The target is the OB domain-containing protein from Glycine subgen. Soja.

Target sequence: MILLKDIVPAAQNNIDTKFIILDKGKTTVEGQNKICLALVADATAAIHFQFWGDECDAFDSGDIICLTNGIFSYQHGNLILRAGKRGKLVKVGGFTMAFVETPNMSEIHWIPDPNNSKNYIQQYVISPVSRIFPPPSDI

Starting binder sequence: SEDELSPEGKREFERYVARYNVKDGILEELRSQLSPEQWNSPEVRRFRELFEKMLEAYKTKRYSAFTRSDFREFLELHQRVARQVQ

Co-folded model of the target and the binder:
Amino acid sequence: MILLKDIVPAAQNNIDTKFIILDKGKTTVEGQNKICLALVADATAAIHFQFWGDECDAFDSGDIICLTNGIFSYQHGNLILRAGKRGKLVKVGGFTMAFVETPNMSEIHWIPDPNNSKNYIQQYVISPVSRIFPPPSDI
Amino acid sequence: SEDELSPEGKREFERYVARYNVKDGILEELRSQLSPEQWNSPEVRRFRELFEKMLEAYKTKRYSAFTRSDFREFLELHQRVARQVQ
Repeated sequence: MILLKDIVPAAQNNIDTKFIILDKGKTTVEGQNKICLALVADATAAIHFQFWGDECDAFDSGDIICLTNGIFSYQHGNLILRAGKRGKLVKVGGFTMAFVETPNMSEIHWIPDPNNSKNYIQQYVISPVSRIFPPPSDI
Repeated sequence: SEDELSPEGKREFERYVARYNVKDGILEELRSQLSPEQWNSPEVRRFRELFEKMLEAYKTKRYSAFTRSDFREFLELHQRVARQVQ
């Protein structure tokens, strides 16, 4: 099982992880399918998660989720975690998971390593927290 | 009084409630994730006490009974209790 801080653009794209859902955005419809962006976190990092289809209605903020065979994508330069066709999401608890909102792995700009194009390195932090789901403090 | 939640504090509290989907039954879920020894520890007992106080304030909209000090302590305890589960 991998920590959210260790989700980086890489050749290997099969993610088993565990997180708590902090915020869910509005469900939108693209074609025949529902899509919902969410903020999820563990004790090491936060990341944006995209729910698809029936997943959009299956889980609520505060749910602790175990993801197996998940994937990431790098849409518009932002990491997004998702289940994909092979991934499985299971609620394994609620409420009682330690989390941080910094770093947000989706708010890091990654570039190919100039010395090894199969790897990515962090170029800069776009934001220390989610720009889409900012923390509840004074912002 | 000076220990009452400010308007900003009330908004933060309401976001916390939404984020965790706070409702009846949450403490039963927590109990299932802890050993009996952990459930009865002083730290978890204090957390449970503050949770009930928080839930009552939220349900009744009477925030005078759930102070800024209570909320700060509660948030701190929530993180510590969550680490016990993990």

All structures here are computed models, and every effect on binding is an estimate drawn from them that no experiment has yet tested.

### Trial 1: R15L + Y20E

Both mutations fell on helix 1 of the binder. R15 formed a salt bridge with the target's D23, and its side chain hydrogen-bonded to the backbone of P134. Y20 packed against the target's I20, F95 and F99. R15L + Y20E was predicted to weaken binding, so the starting design remained the best. The model did not settle on a trustworthy placement for the variant, so its new contacts cannot be read. Leucine cannot pair with D23, and glutamate puts a charge where an aromatic ring met greasy residues. Either change could have hurt, and the trial does not separate them.

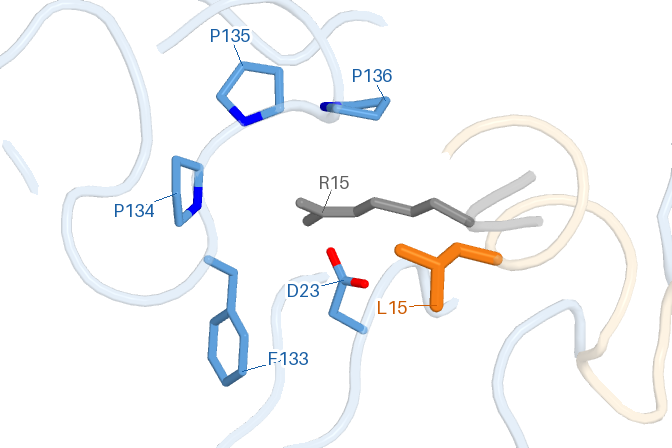
R15L laid onto the earlier design's pose, with the old side chain in gray, the new one in orange and the target's D23 and F133 to P136 in blue. These views use one predicted model apiece and draw its polar contacts as dashes; the description keeps to bonds found in a majority of the models.

### Trial 2: R15H + A18S

R15 was mutated again from the starting design, where it bridged D23 and bonded to the backbone of P134. A18, one turn along helix 1, only grazed the target's S61. For the R15H + A18S variant, predicted affinity for the target stayed level with the best design so far, which was kept. H15 lost the bridge to D23 but packed on the target's P136, while S18 sat as lightly against S61 as alanine had. Elsewhere, the binder's R72 gained a hydrogen bond to the backbone of I139. The new contacts may have offset the lost salt bridge.

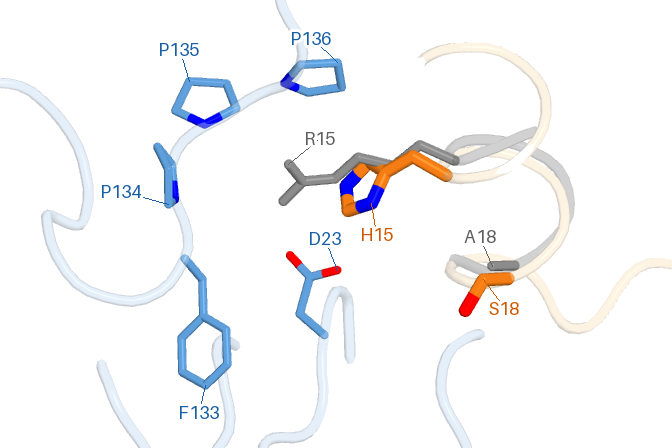
R15H and A18S beside the target's D23 and F133 to P136.

### Trial 3: K10I + Y16R

Both residues lie on helix 1. K10 had no lasting contact with the target, and Y16 made only slight contact with F95. Predicted binding of this binder to the target, given K10I + Y16R, rose, and the variant became the best design so far. I10 still touched nothing. R16 packed on the target's P136, and its side chain hydrogen-bonded to the backbone of P136 and S137. The binder's F74 also came to pack on F95. Arginine is long and polar, which probably suits this exposed stretch of backbone, but the pair was tested together, so the gain cannot be assigned to R16 alone.

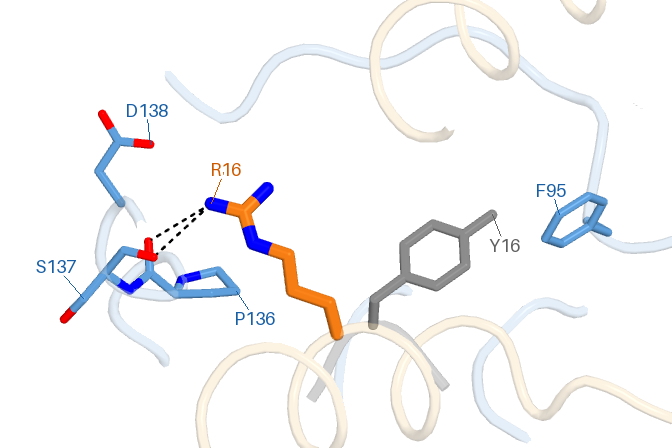
Y16R near the target's F95, P136, S137 and D138.

### Trial 4: E12R + R19K

In the best design so far, E12 packed on the target's P136 and S137 and hydrogen-bonded to the backbone of S137. R19, further along helix 1, packed on L22, D23 and P136, formed salt bridges with D23 and E101, and paired backbone to backbone with G62. Once E12R + R19K was introduced, the binder became, by prediction, a weaker one, and the mutations were dropped. R12 only skimmed P136 and S137. K19 kept L22, P136 and the bridge to E101, but lost the bridge to D23 and the backbone pairing with G62. Lysine carries the same charge as arginine but has fewer groups for bonding, so it may serve two acidic partners less well. The share of each mutation is unknown.

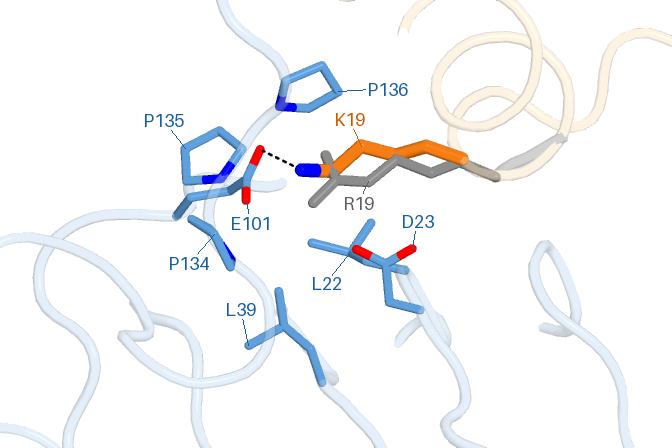
R19K among the target's L22, D23, L39, E101 and P134 to P136.

### Trial 5: E56Q

E56 sits on helix 4 and had no steady contact with the target. Of the two, the best design so far and the E56Q variant, neither was predicted to be the better binder, and the existing design was kept. Q56 had no contact either. The mutation removed a negative charge, probably too far from the target to matter.

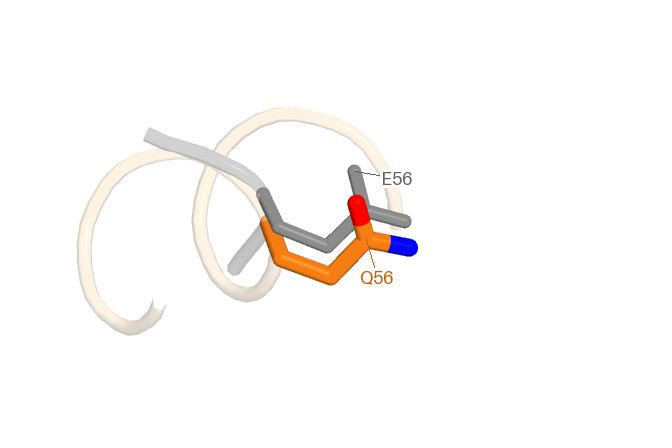
E56Q on helix 4, with no target residue close enough to be drawn.

### Trial 6: R15N + L30I

R15 now packed on the target's P136, without the salt bridge seen in the starting design. L30, on helix 2, packed on T96. In the computed comparison, R15N + L30I appeared to compromise binding, and the best design so far stood. N15 had no steady contact, whereas I30 packed on both F95 and T96. R19 gained side-chain hydrogen bonds to the backbone of F133 and P134 but lost its backbone pairing with G62, and the binder's N21 packed on S61. Asparagine is probably too short to keep the contact with P136, though the effect of L30I cannot be ruled out.

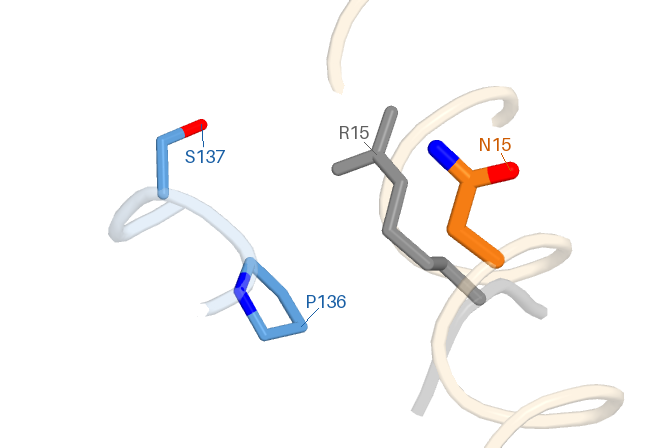
R15N near the target's P136 and S137.

### Trial 7: R15Q

This trial changed position 15 alone, where R15 packed on the target's P136. R15Q was predicted to have no effect on binding, and the best design so far was kept. Q15 packed on P136 just as arginine had. Glutamine is uncharged but fairly long, so at this position reach may matter more than charge.

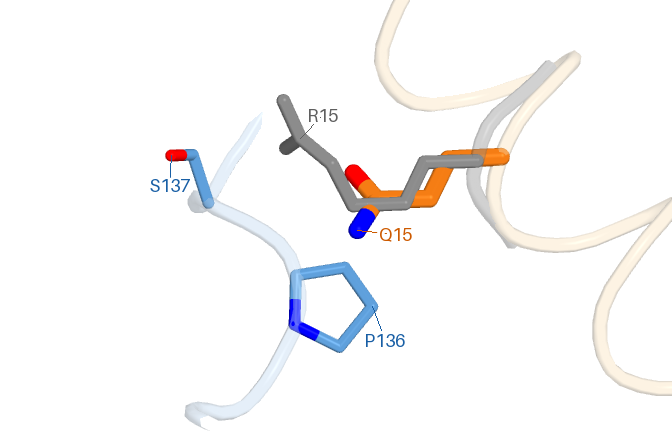
R15Q near the target's P136 and S137.

### Trial 8: I26V

I26, on helix 2, packed on the target's F95. For the I26V variant, predicted affinity for the target rose relative to the best design so far, and the mutation was carried forward. V26 still packed on F95. Around it, the binder's F13 came to pack on I139, E29 on G94 and L30 on F95. Against that, R16 lost its hydrogen bond to the backbone of P136, R19 its backbone pairing with G62, and Y20 its packing on F95. The slightly smaller valine may let its neighbors settle better, but contacts were both won and lost, and they do not clearly explain the gain.

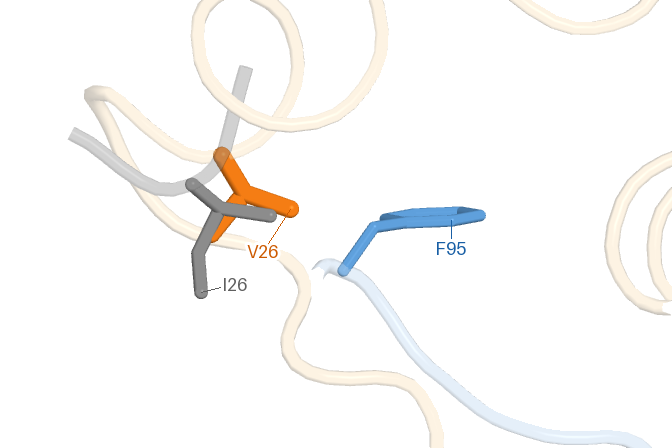
I26V against the target's F95.

### Trial 9: D3E

D3 lies in a loop near the start of the binder and had no steady contact with the target. Predicted binding of this binder to the target, given D3E, stayed level, so the best design so far was unchanged. E3 had no contact either. R15 gained packing on P136 and the binder's Q33 gained packing on G94, with no visible benefit. Aspartate and glutamate carry the same charge, and the position is remote, so little change is unsurprising.

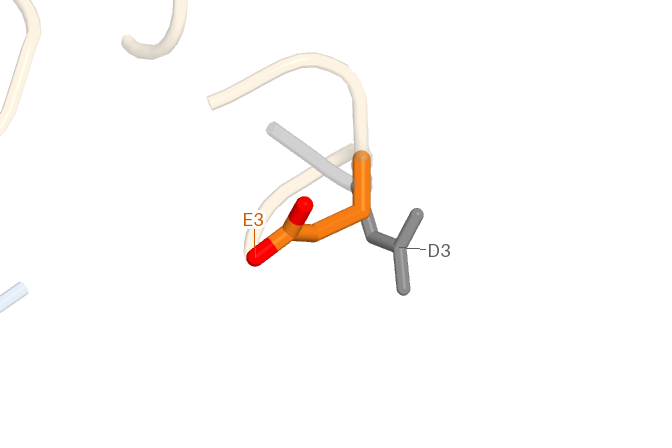
D3E in its loop, with no target residue close enough to be drawn.

### Trial 10: R19Q

R19 packed on the target's L22 and P136 and formed salt bridges with D23 and E101. Once R19Q was introduced, the binder became, by prediction, a far weaker one, and the best design so far was kept. Q19 packed on L22, its side chain hydrogen-bonded to the backbone of L22, and its own backbone paired with G62. Both salt bridges were gone. Binder residues F51 and H78 gained packing on F95, and F71 on I139, but these did not make up the loss. Neutral glutamine cannot form salt bridges with D23 and E101, which is the likeliest reason. As a lone mutation, this trial ties the drop to position 19.

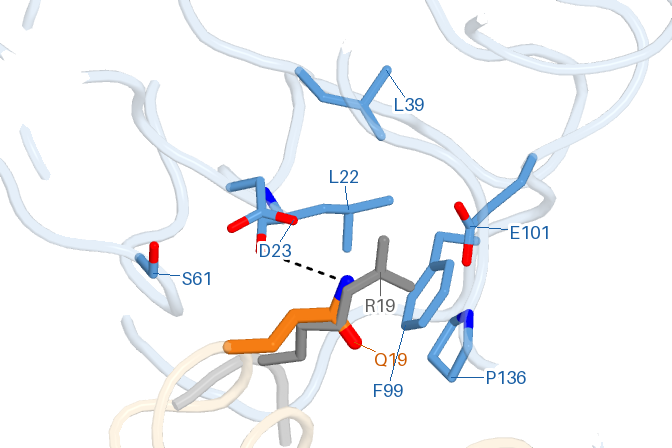
R19Q among the target's L22, D23, L39, S61, F99, E101 and P136.

### Trial 11: E12M + A18K

E12 hydrogen-bonded to the backbone of the target's S137, and A18 touched S61 and G62 only lightly. Of the two, the best design so far and the E12M + A18K variant, the better predicted binder was the variant, which took over as the best. M12 gave up the hydrogen bond and packed on P136. K18 made the same light contact as alanine. R15 also packed on P136, and N21 packed on G62 and hydrogen-bonded to its backbone. Methionine's flexible, greasy side chain probably suits a proline surface, but the contribution of K18 remains open.

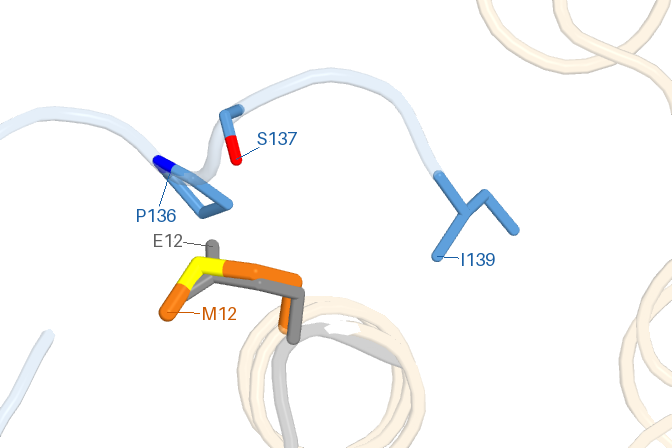
E12M near the target's P136, S137 and I139.

### Trial 12: K18A + R62N

K18 lay lightly against the target's S61 and G62, while R62, in a binder loop, had no steady contact. In the computed comparison, K18A + R62N appeared to compromise binding, and both residues stayed as they were. A18 touched only S61, and N62 touched nothing. R15 lost its salt bridge with D23, and N21 lost its contacts with G62. Other contacts appeared, including one from M12 to S137. Each mutation removed a positive charge, which may matter against a target surface bearing D23 and E101, but the two effects cannot be told apart.

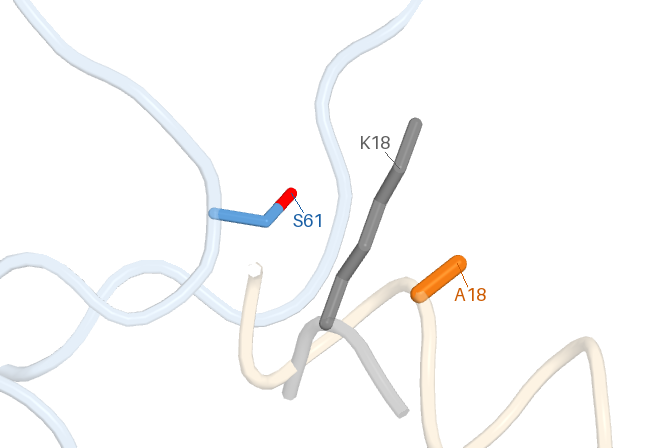
K18A near the target's S61.

### Trial 13: T60S

T60 sits on helix 4 and had no steady contact with the target. T60S was predicted to have no effect on binding, and the best design so far was retained. S60 had no contact either. The mutation removed one small methyl group, apparently away from the interface.

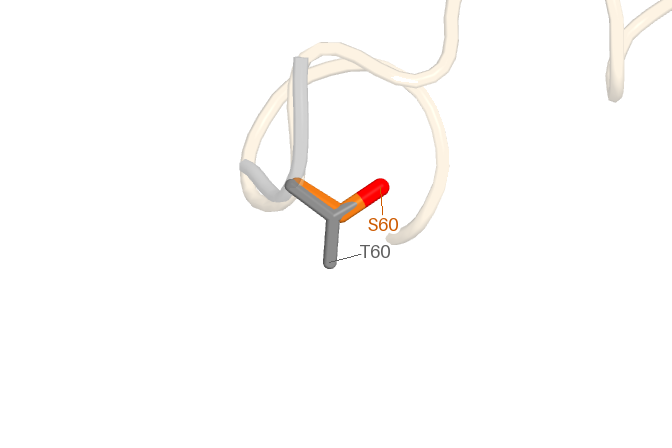
T60S on helix 4, with no target residue close enough to be drawn.

### Trial 14: M12L + K18E

M12 packed on the target's P136, and K18 rested lightly on S61 and G62. For the M12L + K18E variant, predicted affinity for the target fell far below that of the best design so far, which was kept. L12 still packed on P136. E18 hydrogen-bonded to S61 but brought a negative charge close to the target's D23. N21 exchanged its hydrogen bond to the backbone of G62 for one to G94. Repulsion between E18 and D23 is a likely cause, though M12L may have contributed.

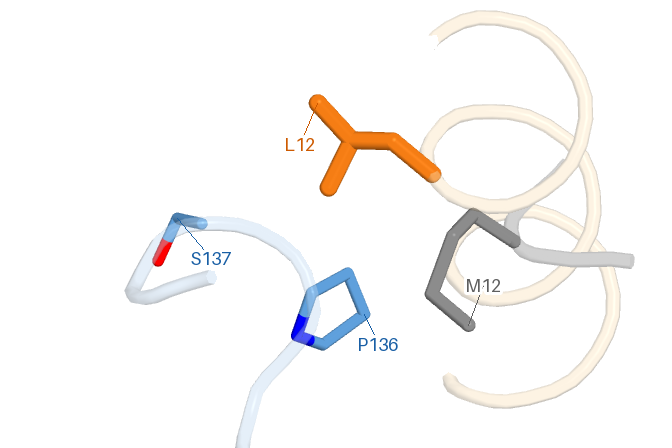
M12L near the target's P136 and S137.

### Trial 15: H78L

H78, on helix 5, packed on the target's T96 and hydrogen-bonded to it. Predicted binding of this binder to the target, given H78L, dropped, and histidine was kept. L78 made only faint contact with F95 and T96. K18 gained a salt bridge with D23 while R15 lost its own, and N21 lost its hydrogen bond to the backbone of G62. Leucine's side chain cannot hydrogen-bond to T96, which probably explains at least part of the drop.

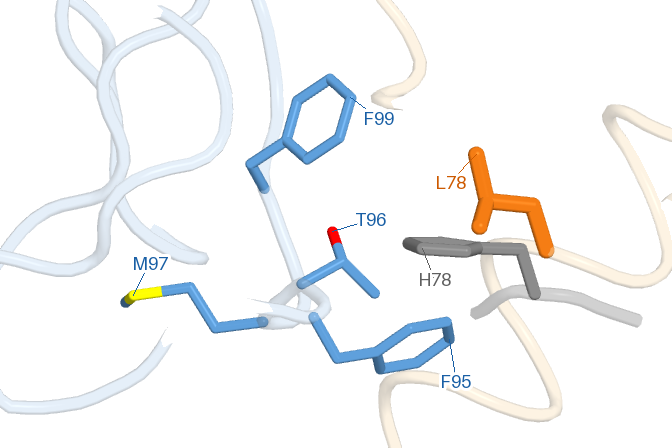
H78L near the target's F95, T96, M97 and F99.

### Trial 16: M12L + S69E

M12 packed on the target's P136, and S69, on helix 5, had no steady contact. Once M12L + S69E was introduced, the binder became, by prediction, a weaker one, and the best design so far stood. L12 still packed on P136, and E69 touched nothing. N21, however, lost its packing on G62 and its hydrogen bonds to the backbone of G62 and F95. The contacts at the two mutated positions do not explain the result, and neither mutation can be singled out.

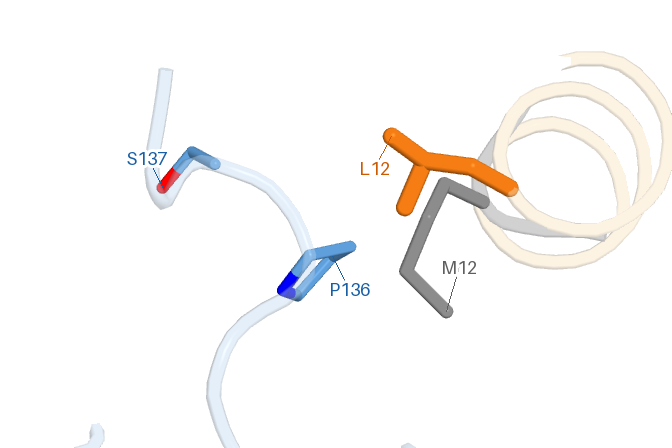
M12L near the target's P136 and S137.

### The overall best design

The overall best was the design from trial 11, which carries K10I, E12M, Y16R, A18K and I26V. It was predicted to bind far better than the starting design.

Final binder sequence: SEDELSPEGIRMFERRVKRYNVKDGVLEELRSQLSPEQWNSPEVRRFRELFEKMLEAYKTKRYSAFTRSDFREFLELHQRVARQVQ

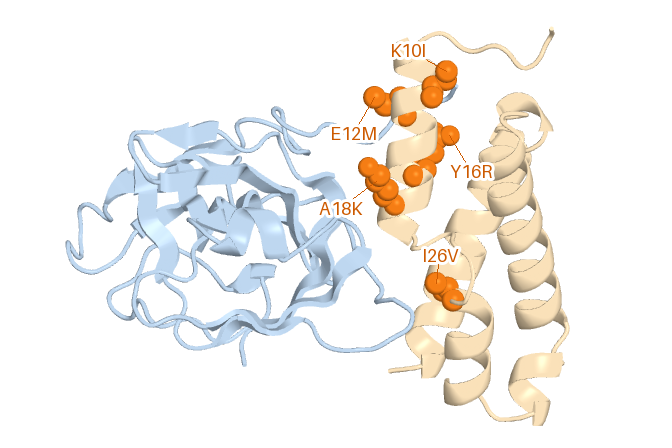
The whole final complex, with the target in pale blue, the binder in pale orange and the side chains that differ from the start as orange spheres.

### What this target favors in a binder

The predictions favor a helix 1 that meets the target's acidic residues with positive charge and its proline-rich stretch with long side chains. Position 19 is the clearest case: arginine reaches both D23 and E101, glutamine alone cost a great deal, and lysine appeared in a losing pair.

Position 15 is more forgiving. Glutamine alone matched arginine, and histidine held level beside A18S, both packing on P136. Asparagine and leucine appeared only in losing pairs, so a side chain that reaches P136 seems the safer choice.

At position 12, methionine is favored against P136. Leucine lost in both pairs that included it, though never tested alone. Position 16 favors arginine, which reaches the backbone around P136 and S137, and position 18 favors lysine. Support for all three comes from paired mutations and is less certain. A negative charge at position 18, close to D23, is best avoided.

Around F95 and T96, the predictions favor a compact greasy residue at position 26, with valine ahead of isoleucine, and histidine at 78, where leucine did worse. Keeping an aromatic residue at 20 is prudent, since glutamate there was part of a losing pair.

Positions 3, 56 and 60, away from the interface, tolerated conservative mutations without predicted gain or loss. Effort is better spent where the binder meets the target.